Designing a minibinder against spermidine N(1)-acetyltransferase

The binder covers a patch of spermidine N(1)-acetyltransferase from Thermaceae where helices, strands and loops present a mix of tryptophans, histidines and charged side chains. It is a 77-residue minibinder that meets this surface with its first and second helices. Every structure here is a computer model of the two proteins together, and every binding outcome is a prediction from those models rather than a measurement.

Target sequence: MTLTGQERVQLRPVDLDDANKIQRWYAEPQVVEYAIIQPFLGYSLSEVQDLIKKWLGRDDRKLYVVKALEQNCDAGLVFLEHIDWKNRAVKIALLIGEPELRGRGLGQAALRSVIQLGCHDWGLHRLGANCLATNQVMIRCLEQVGFVQEGVMREAVLRHGRYQDLRIYSHINELHRTW

Starting binder sequence: MSLLEDFSKFNIELRSIMSKKPSKKAAKARLKFLDFYANLKEDNPDATEEELKKILQEEFEKSKKELEEIVEEEKKQ

The predicted pose of the binder on its target:
């Protein structure tokens, strides 16, 4: 169905009741390895609740839970930060926290949903996304939905005693391209 | 309803009036509304959120009328 990818996930605003699953997701080895944004790593449940409040305390940030509609469960997070209304830009990050839900196209569906929200609903022009150069699944995901690599930040991330490159991607809203 | 939620709804409605590939004139008219929103708080530093929502709705109505006139005129050739 042409709308199936758009309806495979729903982005809903995070609430404090999500702290337990977020804490669990940041205990997953693949999340710890590949997540670019790790604001909840290594914290107690009450600390995660406070960190959610702190994240949302900035006007230029949003945090969404990725709900997998077919599986009827919460699958991961989408982070929006540095929302710039004058330049119509935002930085995004995504993780799929549930191991059983990886490899099912939910990452791509979440990216398409954030493109809909940012570009269509909010009129943003540019969505920026970074990922580790070793994260081949996310690289393919970004490129398949139309993100274009703009560069590499050499040895920008230290993970398990090794410095890794960080790839810089963007998605440009075609509707606003001419004006 | 928050200011952002109002903005989102208004932008979606303006977009629905436009074609998939809008004329330069139509696109520019919508971009004026986006620029208005981007500067709304700075241009109204003492306004409450409710006052900002009212100001935004008034600008939306102006933008909607302008956009509808552009689209209608372009259909006539």
């Amino acid at each position: 169905m042409t709308l199936t990818g758009q309806e495979r996930v729903q982005l809903r605003p995070v609430d404090l009741d999500d702290a337990n699953k977020i804490q669990r997701w940041y205990a997953e080895p693949q999340v710890v390895e590949y997540a670019i944004i790790q604001p909840f790593l290594g914290y107690s449940l009450s600390e995660v609740q406070d960190l959610i409040k702190k994240w949302l305390g900035r006007d230029d940030r949003k945090l969404y839970v990725v709900k997998a509609l077919e599986q009827n469960c919460d699958a991961g997070l989408v982070f929006l930060e540095h929302i710039d209304w004058k330049n119509r830009a935002v930085k995004i990050a995504l993780l799929i926290g549930e191991p059983e839900l990886r490899g099912r196209g939910l990452g791509q569906a979440a990216l398409r949903s954030v493109i809909q929200l940012g570009c269509h609903d909010w009129g943003l022009h540019r969505l920026g996304a970074n990922c580790l150069a070793t994260n081949q699944v996310m690289i393919r995901c970004l490129e398949q939905v139309g993100f274009v690599q703009e560069g590499v930040m050499r040895e920008a991330v230290l993970r398990h005693g090794r410095y890794q490159d960080l790839r810089i991607y963007s998605h440009i809203n075609e509707l606003h391209r001419t004006w | 309803m928050s200011l952002l939620e109002d903005f989102s709804k208004f932008n979606i409605e303006l977009r629905s009036i436009m074609s998939k590939k809008p004329s330069k004139k139509a696109a520019k008219a919508r971009l004026k509304f986006l620029d208005f929103y981007a500067n709304l708080k700075e241009d109204n530093p003492d306004a409450t959120e409710e006052e900002l929502k009212k100001i935004l709705q008034e600008e939306f109505e102006k933008s909607k009328k302008e956009l509808e006139e552009i689209v209608e005129e372009e259909k006539k050739q």

Each trial makes a mutation in the binder and compares the result with the parent, meaning the best design so far.

1. What does F7Y do in helix 1, where the phenylalanine rests against the target's W85 and W122? Computed binding goes up. The tyrosine stays against both tryptophans and adds a hydrogen bond to the backbone of W122. The gain probably comes from keeping the aromatic ring while placing a hydroxyl within reach of a polar partner. F7Y is carried forward in the new parent.

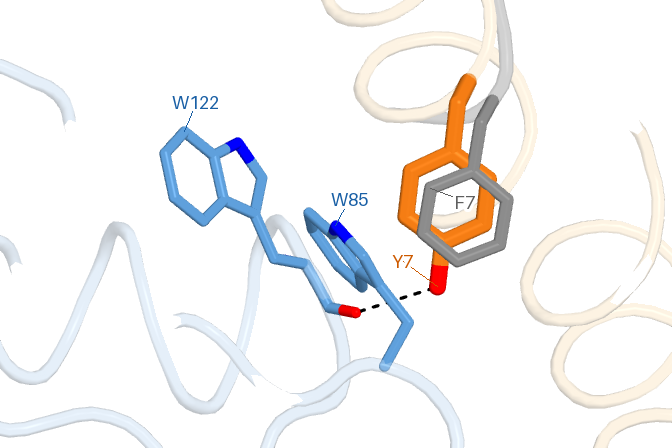
F7Y beside the target's W85 and W122, with the old side chain in gray, the new one in orange and target residues in blue. The close-ups each come from a single predicted structure, whose polar contacts are dashed; the text goes by what most predictions agree on, which may be fewer bonds.

2. I12, also in helix 1, lies against the target's D121. How does I12K fare? Computed binding stays about the same, and the parent is kept. The lysine still touches D121 but forms no salt bridge with it. Its hydrocarbon stem may simply stand in for the isoleucine, with the charge contributing little.

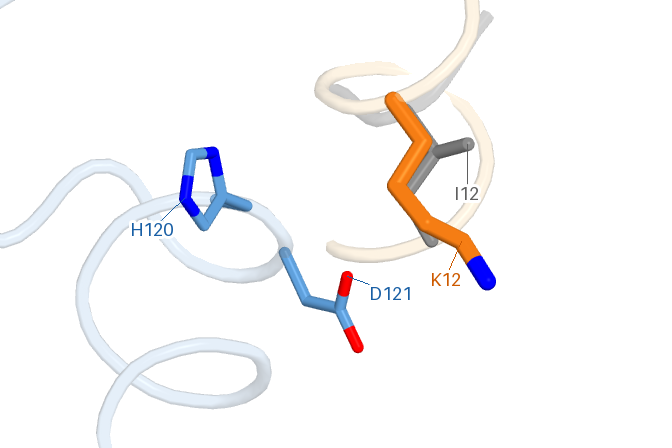
I12K with the target's H120 and D121.

3. What follows from L34Q in helix 2, where the leucine leans on the target's R88? Computed binding goes down. The glutamine hydrogen-bonds to R88, but over in helix 1, N11 loses its bond to the target's H120 backbone, and R15 loses both its bond to H120 and its packing there. Replacing a nonpolar contact with a polar one seems to shift the binder at a cost the new bond cannot repay. L34 stays.

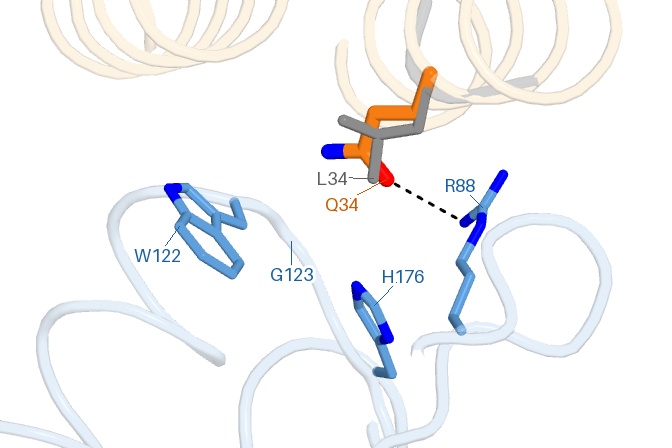
L34Q with the target's R88, W122, G123 and H176.

4. S8 in helix 1 only grazes the target's D121 and W122. What is the effect of S8K? Computed binding falls sharply, so the serine remains. The lysine lies against both residues and forms a salt bridge with D121, which looks favorable and does not account for the drop. One possibility is that a long side chain is hard to accommodate where the helix runs so close to the target.

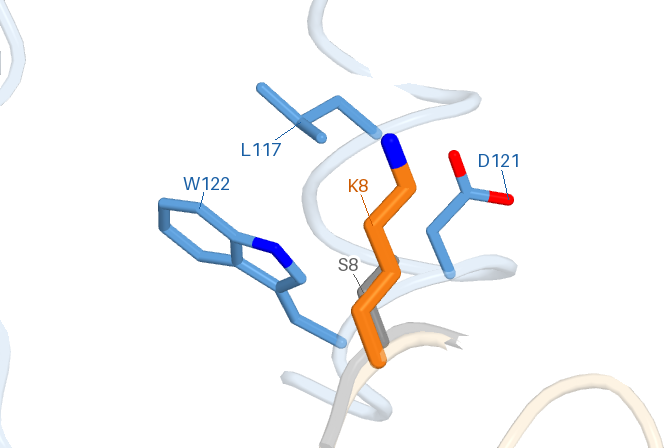
S8K with the target's L117, D121 and W122.

5. How does the design respond to A38R, at a helix 2 alanine that sits against the target's W85 and K86? Computed binding goes down a long way, and the mutation is dropped. The model cannot place this binder with confidence, so there are no reliable new contacts to read. Arginine is plausibly too large for a space that a methyl group fills, and it would bring positive charge close to K86.

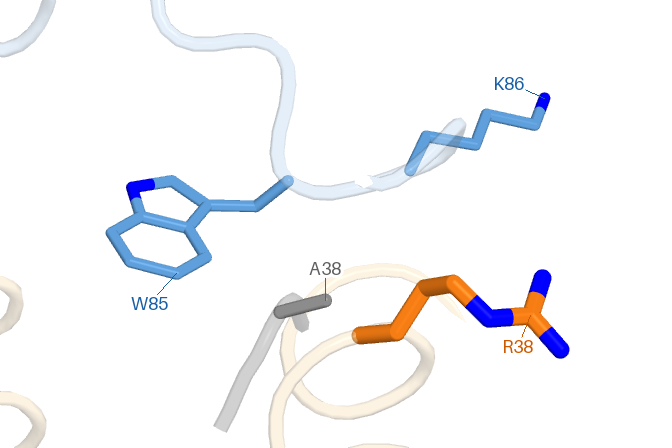
A38R with the target's W85 and K86.

6. L31 in helix 2 contacts the target's W179. What happens with L31F? There is no real change in computed binding, and the parent stands. The phenylalanine lies against R88 and H176 instead of W179, while the binder's M18 and P22 also come to touch H176. This looks like an exchange of one set of contacts for another of similar worth.

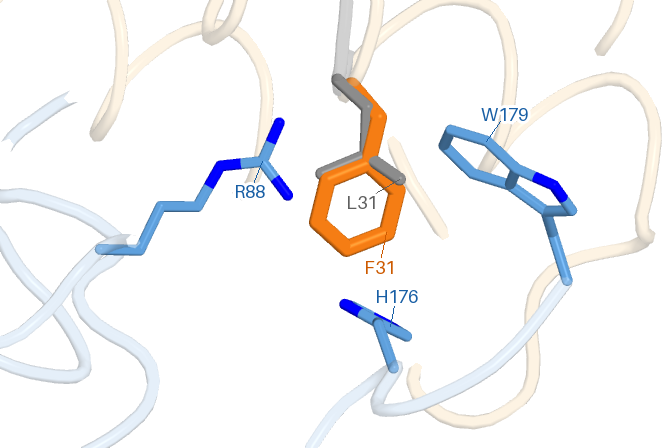
L31F with the target's R88, H176 and W179.

7. What comes of N11R in helix 1, where the asparagine hydrogen-bonds to the backbone of the target's H120 and D121? The result is a large fall in computed binding, with no trustworthy arrangement of the complex. Asparagine's short amide suits bonding to a main chain at close range. Arginine can donate hydrogen bonds too, but probably reaches too far to make these ones. N11 is retained.

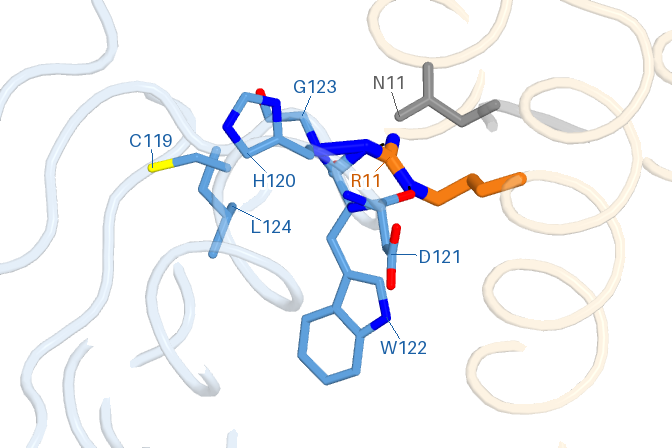
N11R with the target's stretch from C119 to L124.

8. L4, near the start of helix 1, nestles against the target's K62, W85 and W122. Where does L4F take the design? Computed binding drops steeply, and the leucine is kept. The phenylalanine has the same neighbors, but the hydrogen bonds around it rearrange. The binder's S8 gains a bond to W122, N11 gains one to the W122 backbone, and R30 gains one to the H120 backbone. Meanwhile N11 loses its own bond to H120, and R15 lets go of that histidine. The bulkier ring may push helix 1 into a less favorable position.

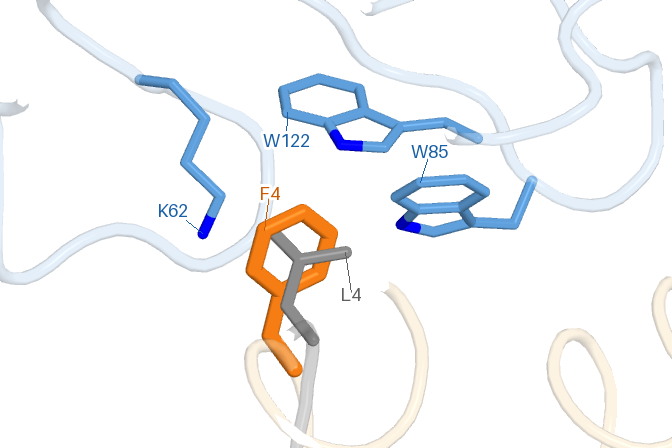
L4F with the target's K62, W85 and W122.

9. What about N11K, at the asparagine that bonds to the main chain of the target's H120 and D121? Computed binding again goes far down, and the binder's placement is too uncertain to interpret. Lysine and arginine are both long and positively charged, and neither reproduces the compact amide. Together they suggest that this site needs a short polar group, although they do not separate length from charge. The parent is unchanged.

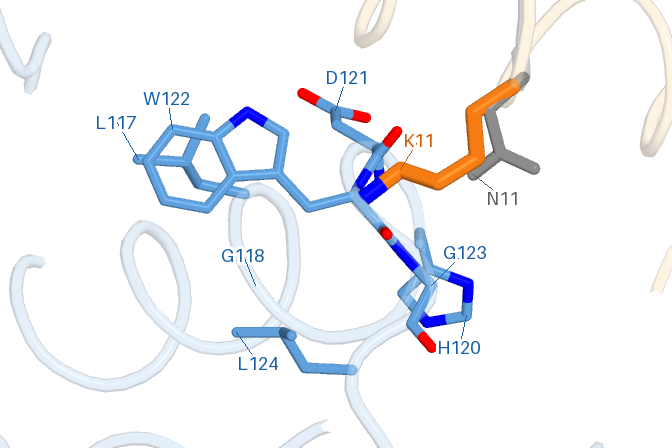
N11K laid onto the parent's pose, with nearby target residues including H120, D121, W122 and G123.

10. Y7 rests on the target's W85 and W122 and bonds to the W122 backbone. What does Y7D do? It sends computed binding sharply down, and the model offers no dependable complex. Aspartate has no ring to cover the tryptophans, is probably too short to reach the hydroxyl's partner, and brings negative charge near the target's D121. Read alongside F7Y, this suggests that polarity helps here when an aromatic ring carries it. Y7 stays.

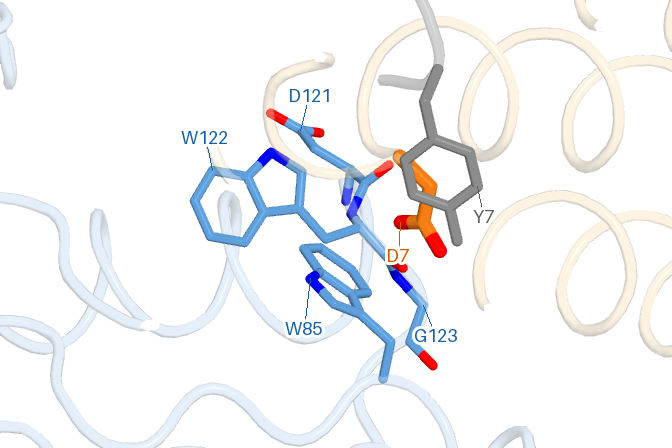
Y7D laid onto the parent's pose, with the target's W85, D121, W122 and G123.

11. How does D35E play out in helix 2, where the aspartate forms a salt bridge with the target's R88? Computed binding holds roughly level, so the mutation is not adopted. The glutamate finds no lasting partner on the target, and the binder's L31 leaves W179. However, R15 gains a bond to the target's H120 backbone, and A27 meets the target's T178. Either these gains offset the losses, or the salt bridge contributes little in the first place.

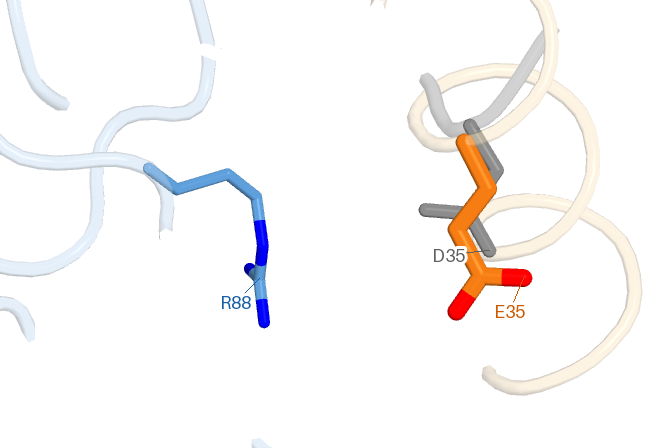
D35E with the target's R88.

12. K41 in helix 2 pairs with the target's D59 in a salt bridge. What is the result of K41W? Computed binding goes down, and the lysine remains. The tryptophan makes no persistent contact with the target. The likely cost is a lost charge pair with nothing to replace it, since a large ring offers little when it has no surface to lie on.

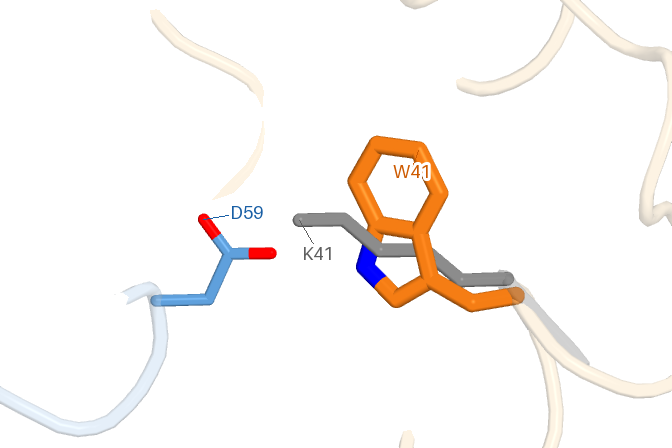
K41W with the target's D59.

13. What happens with R15L in helix 1, where the arginine both lies against the target's H120 and hydrogen-bonds to it? Computed binding rises. The leucine gives up the bond but keeps the packing, and the binder's I12 now touches H120 as well. A compact nonpolar side chain may cover the histidine ring more snugly, without the cost of restraining a flexible, charged arginine. R15L joins F7Y in the new parent.

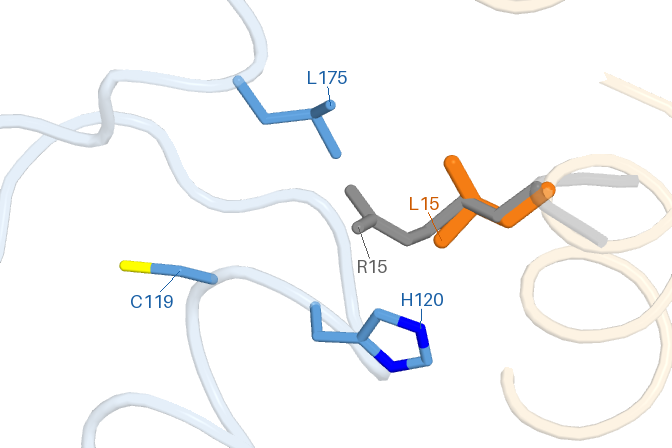
R15L with the target's C119, H120 and L175.

14. K24 in helix 2 just brushes the target's W179. How does K24Y turn out? Computed binding goes down, so K24 is kept. The tyrosine has only the same faint contact with W179, and no real stacking of rings develops. The contacts leave the decline unexplained.

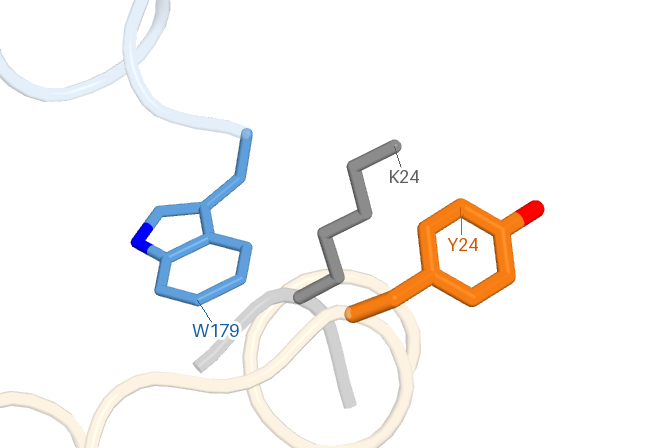
K24Y with the target's W179.

15. What does S8L do at the helix 1 serine that lightly touches the target's D121 and W122? A large drop in computed binding follows, and the model settles on no reliable placement. The serine stays. Since charged lysine and nonpolar leucine both fare badly, their greater size is the likeliest shared cause. A residue that makes little contact may still have little room to grow.

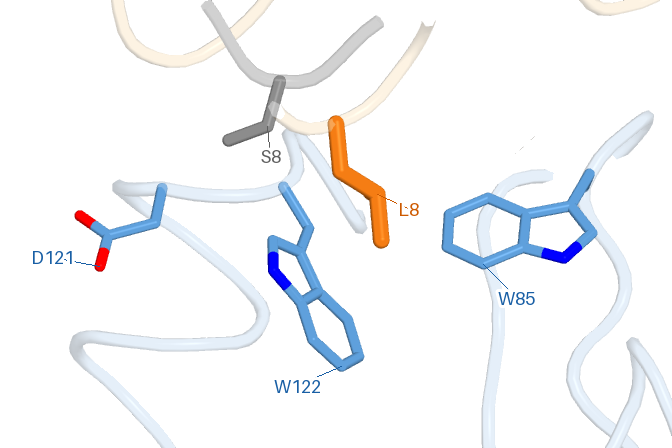
S8L with the target's W85, D121 and W122.

16. In the parent carrying F7Y/R15L, L31 touches the target's W179 and bonds through its own backbone to R88. What does L31F do in this setting? Computed binding is essentially unmoved, and the leucine is retained. The phenylalanine lies against R88, H176 and W179, the backbone bond is no longer seen, and the binder's K28 also reaches W179. As in trial 6, the site seems to accept either hydrophobic side chain without rewarding the larger one.

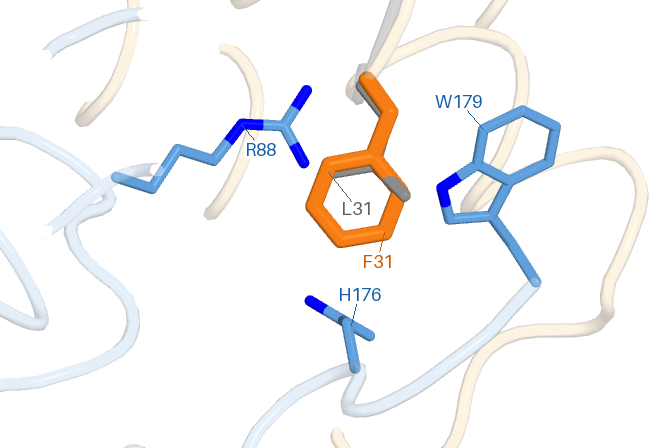
L31F with the target's R88, H176 and W179.

The best design overall carries F7Y/R15L. Its computed binding is far above that of the starting binder, and its interface is modeled with confidence.

Final binder sequence: MSLLEDYSKFNIELLSIMSKKPSKKAAKARLKFLDFYANLKEDNPDATEEELKKILQEEFEKSKKELEEIVEEEKKQ

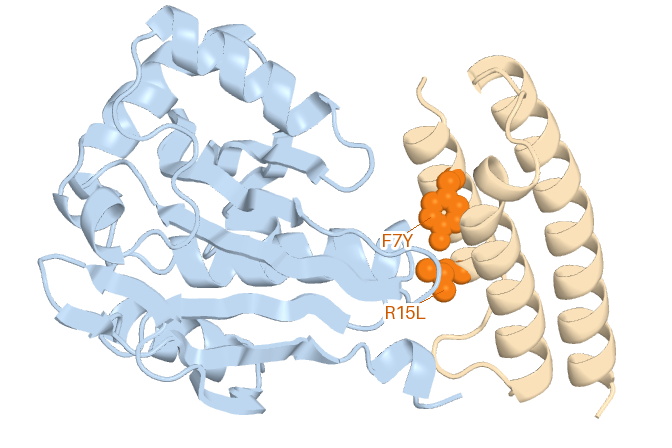
The whole final complex, with the target in pale blue, the binder in pale orange and the side chains changed by F7Y/R15L as orange spheres.

On this target, the predictions favor a close fit around W85 and the stretch from H120 to W122. In the binder's first helix, that means leucine at position 4 and tyrosine at 7, whose ring covers the tryptophans while its hydroxyl can reach the target backbone. Position 11 favors asparagine for its short-range backbone bonds, and position 15 favors leucine against H120, with I12 alongside. Positions 8 and 38 appear to need small side chains, such as the serine and alanine already there.

Along the binder's second helix, the predictions favor nonpolar leucine at 34 against the target's R88, and lysine at 41 opposite the target's D59. The binder's Y37 also contacts W85 and its E42 pairs with K86, though neither is tested. Positions 12, 31 and 35 tolerate the substitutions tried without benefiting from them.

The models argue against enlarging positions 4, 8 or 38, putting a long basic side chain at 11, removing the ring at 7, or replacing the lysines at 24 and 41 with aromatic residues. They also caution against judging a mutation by a new polar contact alone: S8K and L34Q each gain one while computed binding goes down, whereas R15L gives one up and computed binding goes up.